Side-chain edits in a minibinder against a plant O-methyltransferase dimerisation domain-containing protein

A binder at this site had to cover aromatic and aliphatic side chains while accommodating the charged groups beside them on a largely helical surface. The target was a plant O-methyltransferase dimerisation domain-containing protein, possibly represented here by a single domain.

Target sequence: MTEADRTYMHLMIFKILSSTKGRVSVKQIHKAIEPNMRISIRSLQRYLNGLVTWGLVAKDGETPQGFTLTATAKLLFLDLAKGIEH

Starting 70-residue minibinder: SIDKVELYERALEELGKRNPEIEKKYRGKLERKLKEIEESGLSEEEKRRKKIYAAALILVQAISEYIEAQ

The predicted pose of the binder on its target:
Amino acid sequence: MTEADRTYMHLMIFKILSSTKGRVSVKQIHKAIEPNMRISIRSLQRYLNGLVTWGLVAKDGETPQGFTLTATAKLLFLDLAKGIEH
Amino acid sequence: SIDKVELYERALEELGKRNPEIEKKYRGKLERKLKEIEESGLSEEEKRRKKIYAAALILVQAISEYIEAQ
């Protein structure tokens, strides 16, 4: 993946998780990202698990696995997902 | 409110405890970008907003590179 692709994926994950009430599954995230970026569900799960390790995303342990933003991620990145307008 | 540039710099330092080479790369990028913004002709408020955005984006890039390297 290019740096631009990783950055886009990261921002889309935060946007989706911040704009959705409650938990979001990997399939829901994948569906939202796929129109603009080709990524496998396996790669997306790996990336989400990395974000969990970093304390930016939390798992709920349900089936299917749900994901949410942590308070830390909201503090650091919520405004970034909105962007700077031109 | 909270000084977000400092928060992003501390997060980058935490990343460096796990991967010093990624921290070094993105700290260099951050320092160059912050200098570029400081030397711009923008108002102090616009400089502050751009610094926050740049630091956040660079932290995203650093974390994403760290995760991919694992």

All structures and effects described here were computed predictions, not measurements. Each mutant was made from, and compared with, the best binder so far, called the template.

1. L57E with I67E greatly reduced predicted binding. In the starting binder, Ile67 on helix 3 lay against target Tyr47, Gly50, Leu51 and Trp54, and its backbone hydrogen-bonded to target Arg46. Binder Leu57 only grazed target Thr7 and Leu80. The mutant could not be placed reliably. Burying a carboxylate at position 67 was a plausible cause, although the edits were not separated.

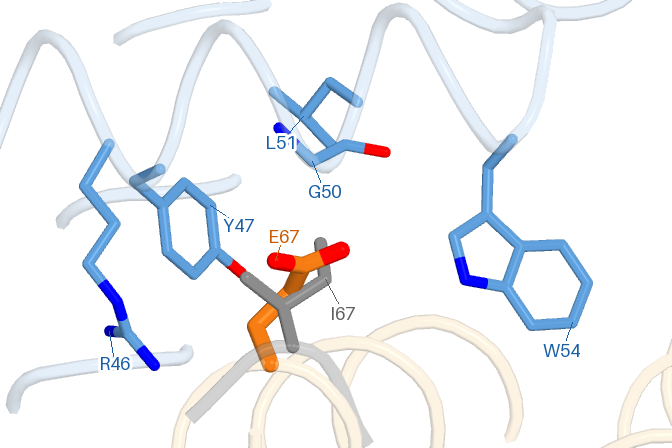
I67E overlaid on the template's pose, with the old side chain gray, the new one orange, and target Arg46, Tyr47, Gly50, Leu51 and Trp54 blue. In every panel, a dashed line is a polar contact in that particular model; the text follows the consensus of the predictions, so the two can differ.

2. The A56W, I67M mutant was expected to be a much weaker binder, and no dependable complex emerged. Binder Ala56 had touched target Leu80, where tryptophan may have been too bulky. Flexible methionine may also have fitted the site of binder Ile67 less well than the branched original.

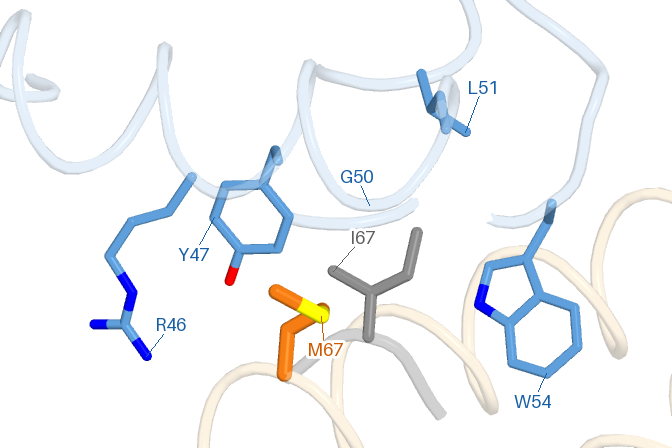
I67M beside target Arg46, Tyr47, Gly50, Leu51 and Trp54.

3. I2V with E14A left predicted binding essentially unchanged. Neither binder position made a persistent target contact before or after. Elsewhere, binder Glu65 gained a salt bridge to target Arg6 and binder Glu68 reached target Met1, while binder Ala56 lost target Leu80. The starting design remained the template.

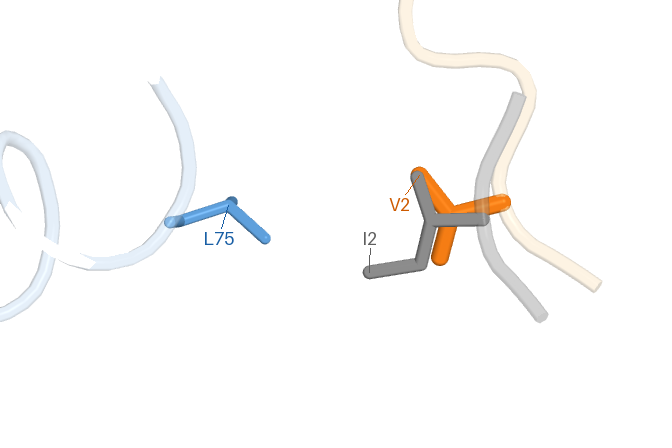
I2V shown with target Leu75.

4. Combining I63L and I67R was expected to reduce affinity sharply. Binder Ile63 had rested on target His10 and Trp54, but the mutant's binding mode was uncertain. As in mutant 1, a charge at position 67 probably suited its largely nonpolar surroundings poorly.

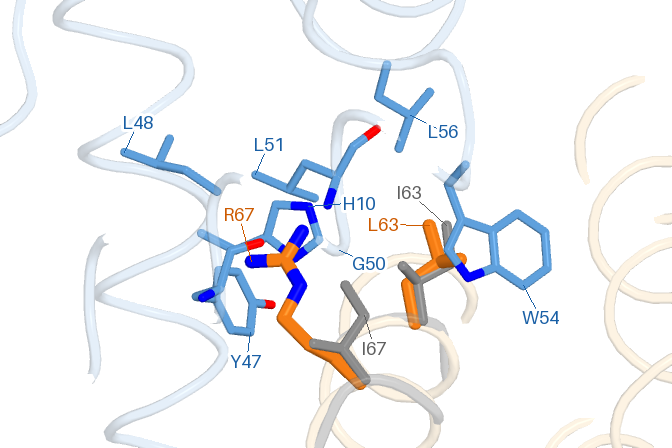
I67R and I63L overlaid on the template's pose, near target His10, Tyr47, Gly50, Leu51 and Trp54.

5. I2A with I63L improved predicted binding, and this mutant became the template. Binder position 2 still had no lasting target contact, and Leu63 met target His10 and Trp54 as isoleucine had. Leucine's different branching may have fitted better, but neither edit was tested alone. Binder Glu65 also gained a salt bridge to target Arg6, although that had brought no benefit in mutant 3.

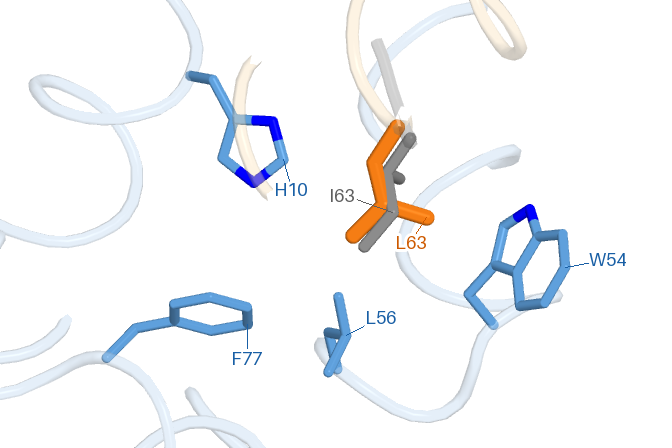
I63L among target His10, Trp54, Leu56 and Phe77.

6. With S64E and E65K, predicted binding fell steeply, leaving no credible placement. In the template, binder Ser64 lay against target Arg6 and Tyr47 and hydrogen-bonded to target His10 and Tyr47. Glutamate may have been too long for this space, while lysine at position 65 would have faced the like charge of target Arg6.

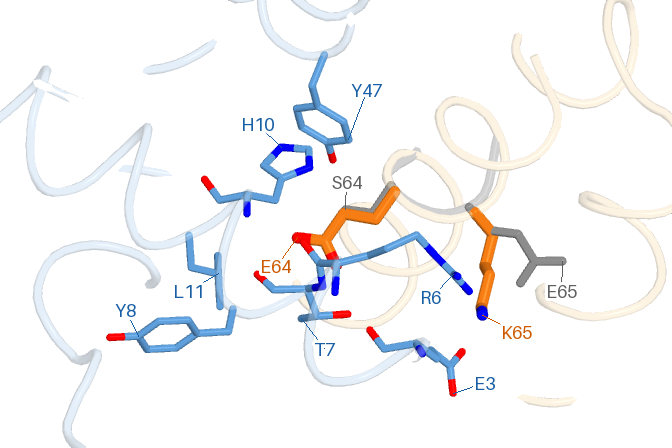
S64E and E65K overlaid on the template's pose, near target Glu3, Arg6, Thr7, His10 and Tyr47.

7. L59V plus V60K was expected to give a far weaker binder. Binder Leu59 had contacted target Phe77, and binder Val60 had nestled among target Thr7, His10, Leu11 and Phe77. The new contacts could not be assigned with confidence. A long, charged lysine probably fitted poorly there, and shortening residue 59 may have added to the loss.

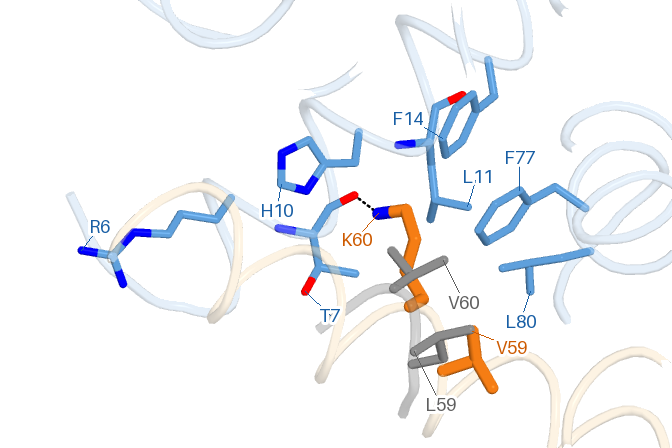
V60K and L59V with target Thr7, His10, Leu11, Phe14 and Phe77.

8. K25R with Y53F reduced predicted binding. Binder position 25 had no stable target contact in either form, and the ring at position 53 stayed on target Leu80. Elsewhere, binder Leu63, Ser64 and Glu65 lost their respective packing or ionic contacts with target His10, Tyr47 and Arg6, while binder Glu68 gained a hydrogen bond to target Tyr47. Contacts at the edited positions did not explain the result.

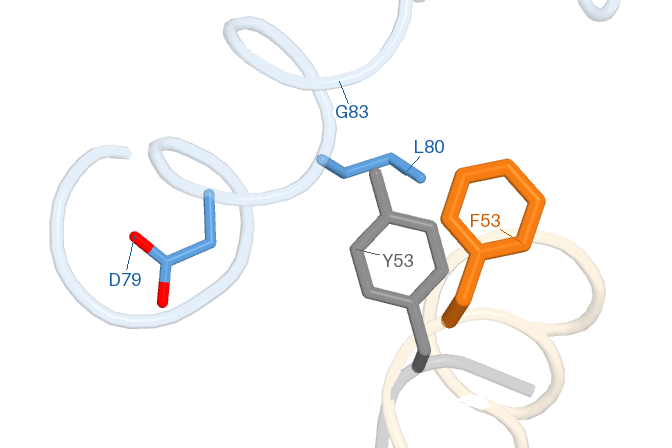
Y53F beside target Asp79, Leu80 and Gly83.

9. E14I alone was expected to reduce affinity. Binder Glu14 had only brushed target Trp54, whereas isoleucine packed against it. However, the helix 3 contacts shifted as in mutant 8, suggesting that the added nonpolar contact came at a cost to the fit elsewhere.

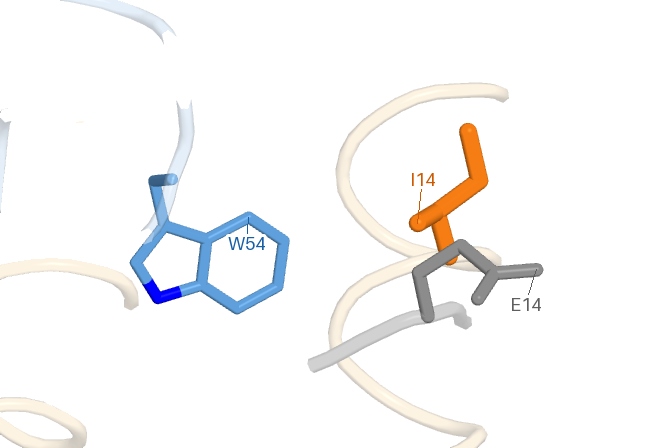
E14I next to target Trp54.

10. After L15I and K29H, predicted binding was about the same, and the template was retained. Binder Ile15 kept leucine's contact with target Trp54. Binder His29 lacked lysine's salt bridge to target Glu3, and binder Leu63 lost contact with target His10. The edits may each have been neutral or may have offset one another.

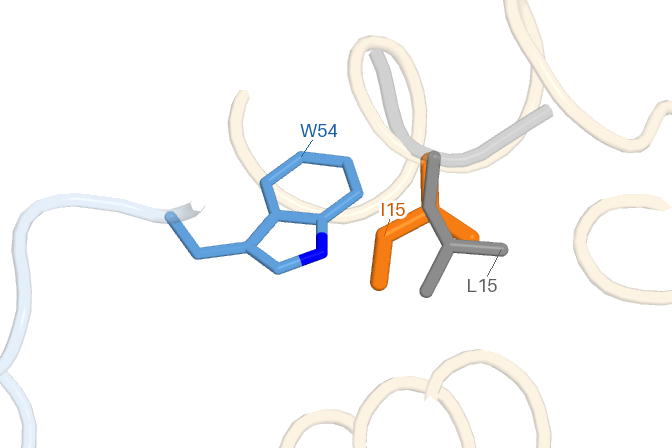
L15I next to target Trp54.

11. L15I with E65A greatly improved predicted binding, and both edits entered the template. Binder Ile15 again lay on target Trp54, while binder Ala65 gave up the salt bridge and scarcely reached target Arg6. Comparison with mutant 10 pointed toward E65A, perhaps through alanine's preference for helices, but K29H could have masked a benefit of L15I there. The contacts alone did not account for the gain.

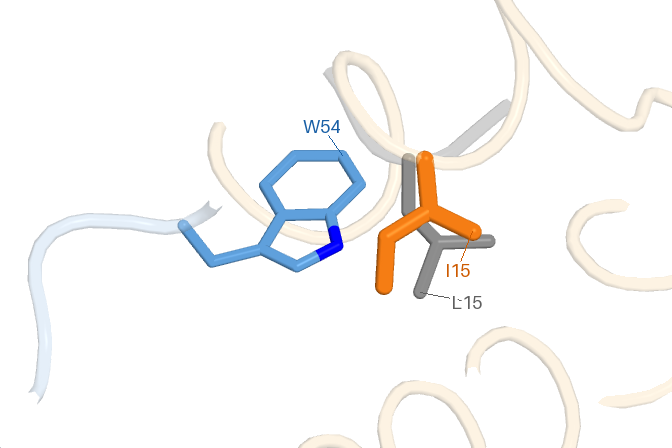
L15I shown with target Trp54.

12. I15L with S64E was expected to weaken binding severely. Binder Ile15 had contacted target Trp54, and binder Ser64 target Arg6 and Tyr47, but the mutant had no well-defined pose. Because earlier templates had accommodated Leu15, glutamate at position 64 was the likelier cause.

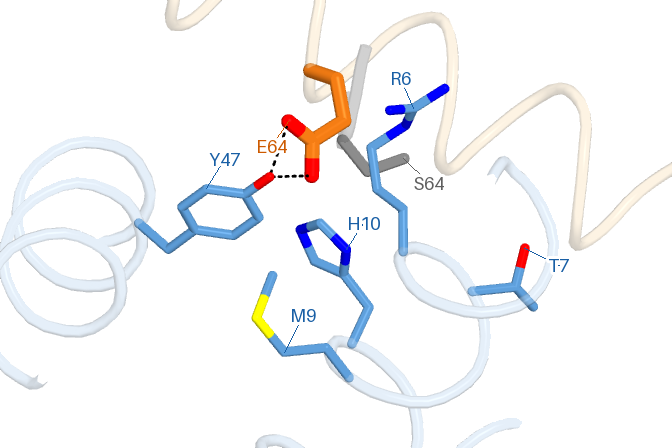
S64E among target Arg6, Thr7, Met9, His10 and Tyr47.

13. L63V with S64E strongly reduced predicted binding, and the arrangement of the complex was again uncertain. Valine may have been too short to preserve the contact of binder Leu63 with target Trp54. All three mutants containing S64E had fared similarly, suggesting that this position needed a small or uncharged residue, although the edit was never isolated.

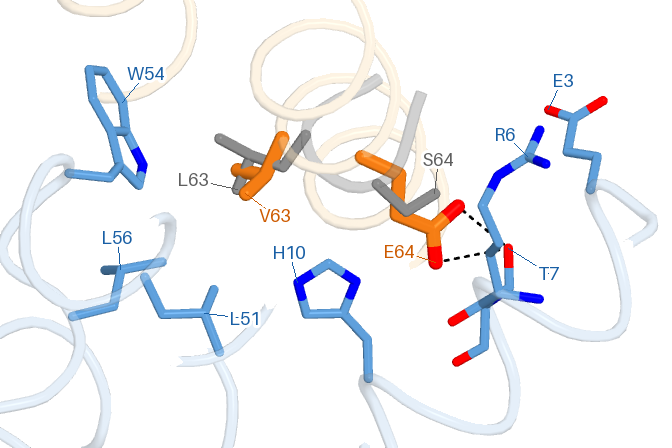
S64E and L63V with target Arg6, Thr7, His10, Leu51 and Trp54.

14. The single edit Y8F was expected to yield a much weaker binder. Tyr8 on binder helix 1 had packed against target Leu76 and hydrogen-bonded to its backbone. Phenylalanine kept the packing and added target Phe77, but lacked the hydroxyl. That hydrogen bond therefore appeared to matter more than the extra nonpolar contact.

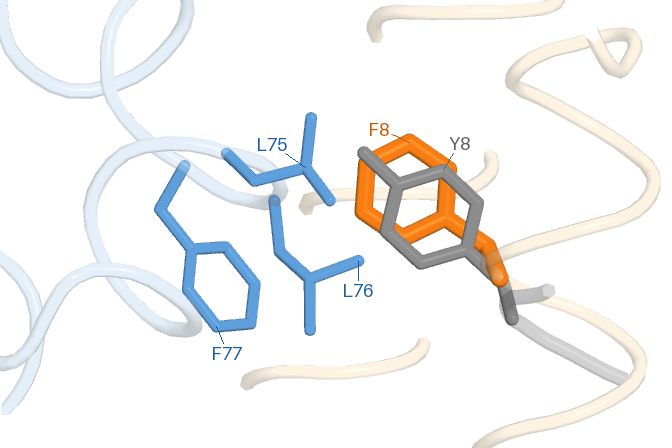
Y8F beside target Leu75, Leu76 and Phe77.

15. A11F was expected to enhance affinity and was carried into the template. Binder Ala11 had made no consistent target contact, whereas phenylalanine reached target Trp54, Leu56 and Leu76. Binder Leu7 and Tyr8 also gained contacts with target Leu76 and Phe77, respectively. The ring apparently filled a vacant hydrophobic space and seated helix 1 more closely.

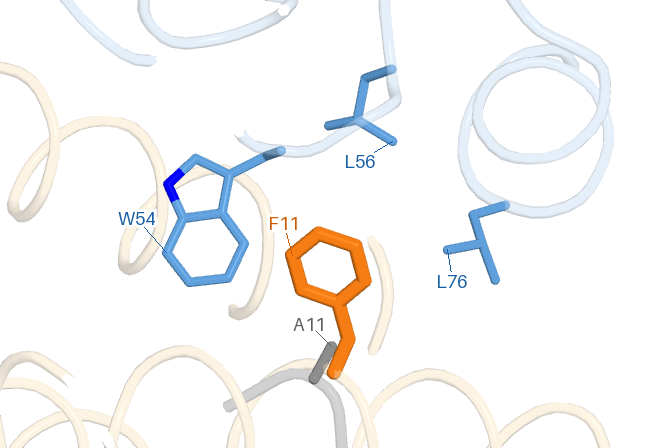
A11F among target Trp54, Leu56 and Leu76.

16. I15L with L63F caused a large drop in predicted binding. Both binder positions still touched target Trp54, and the new ring extended to target Leu56 and Phe77. Although some contacts formed elsewhere, binder Phe11 lost target Leu56 and binder Tyr8 lost target Phe77. Binder Phe63 may have competed with these rings for space, and reverting position 15 may also have contributed.

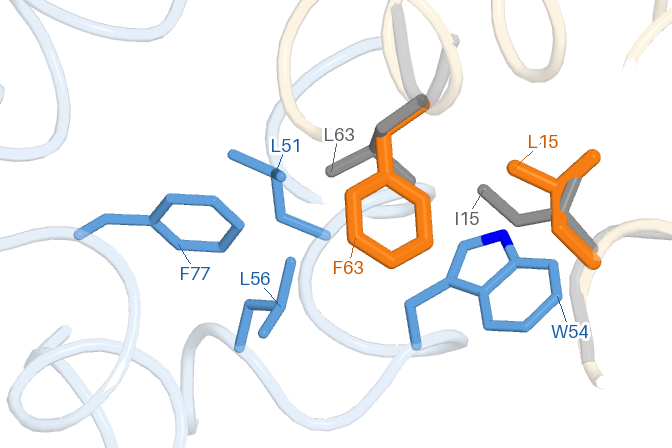
L63F and I15L with target Leu51, Trp54, Leu56 and Phe77.

17. L57A and V60L together were expected to reduce affinity greatly. Binder position 57 remained marginal to the interface. Binder Leu60 kept valine's contacts with target Thr7, Leu11 and Phe77 and added target His10 and Phe14. However, binder Gln61, Ser64 and Ile67 lost their packing against target Thr7, His10 and Leu51, respectively. The larger side chain may have wedged helix 3 out of position.

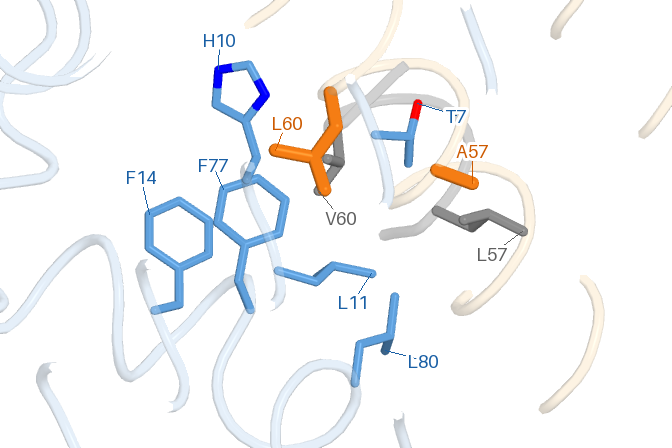
V60L and L57A with target Thr7, His10, Leu11, Phe14, Phe77 and Leu80.

The best design overall was mutant 15, which carried I2A, A11F, L15I, I63L and E65A. Its interface was modelled with confidence, and it was expected to be a much stronger binder than the starting design.

Final sequence: SADKVELYERFLEEIGKRNPEIEKKYRGKLERKLKEIEESGLSEEEKRRKKIYAAALILVQALSAYIEAQ

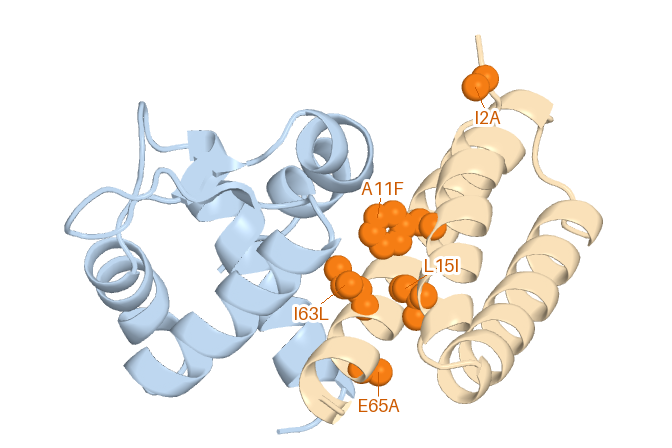
The final complex, with the target pale blue, the binder pale orange, and side chains that differ from the start as orange spheres.

Overall, the predictions favored a binder that covered the hydrophobic surface around target Trp54, Leu56, Leu76 and Phe77 with closely fitted side chains. On binder helix 1, this meant tyrosine at position 8, with its hydroxyl bonded to the target backbone, an aromatic ring at 11 and an aliphatic residue at 15. On binder helix 3, where the evidence came from paired edits, they favored compact Val60, medium-sized Leu63, small Ser64 and branched, nonpolar Ile67. Binder Lys29 and Glu68 formed salt bridges with target Glu3 and Arg46 in the final model, whereas position 65 did well as alanine without one.

The predictions disfavored removing the hydroxyl at binder position 8, as well as mutants with charges at 60, 64 or 67 or larger side chains at 56, 60 or 63. Added hydrophobic contact was favored at position 11, where space appeared to be free, but not at 14, 60 or 63, where it coincided with the loss of existing contacts.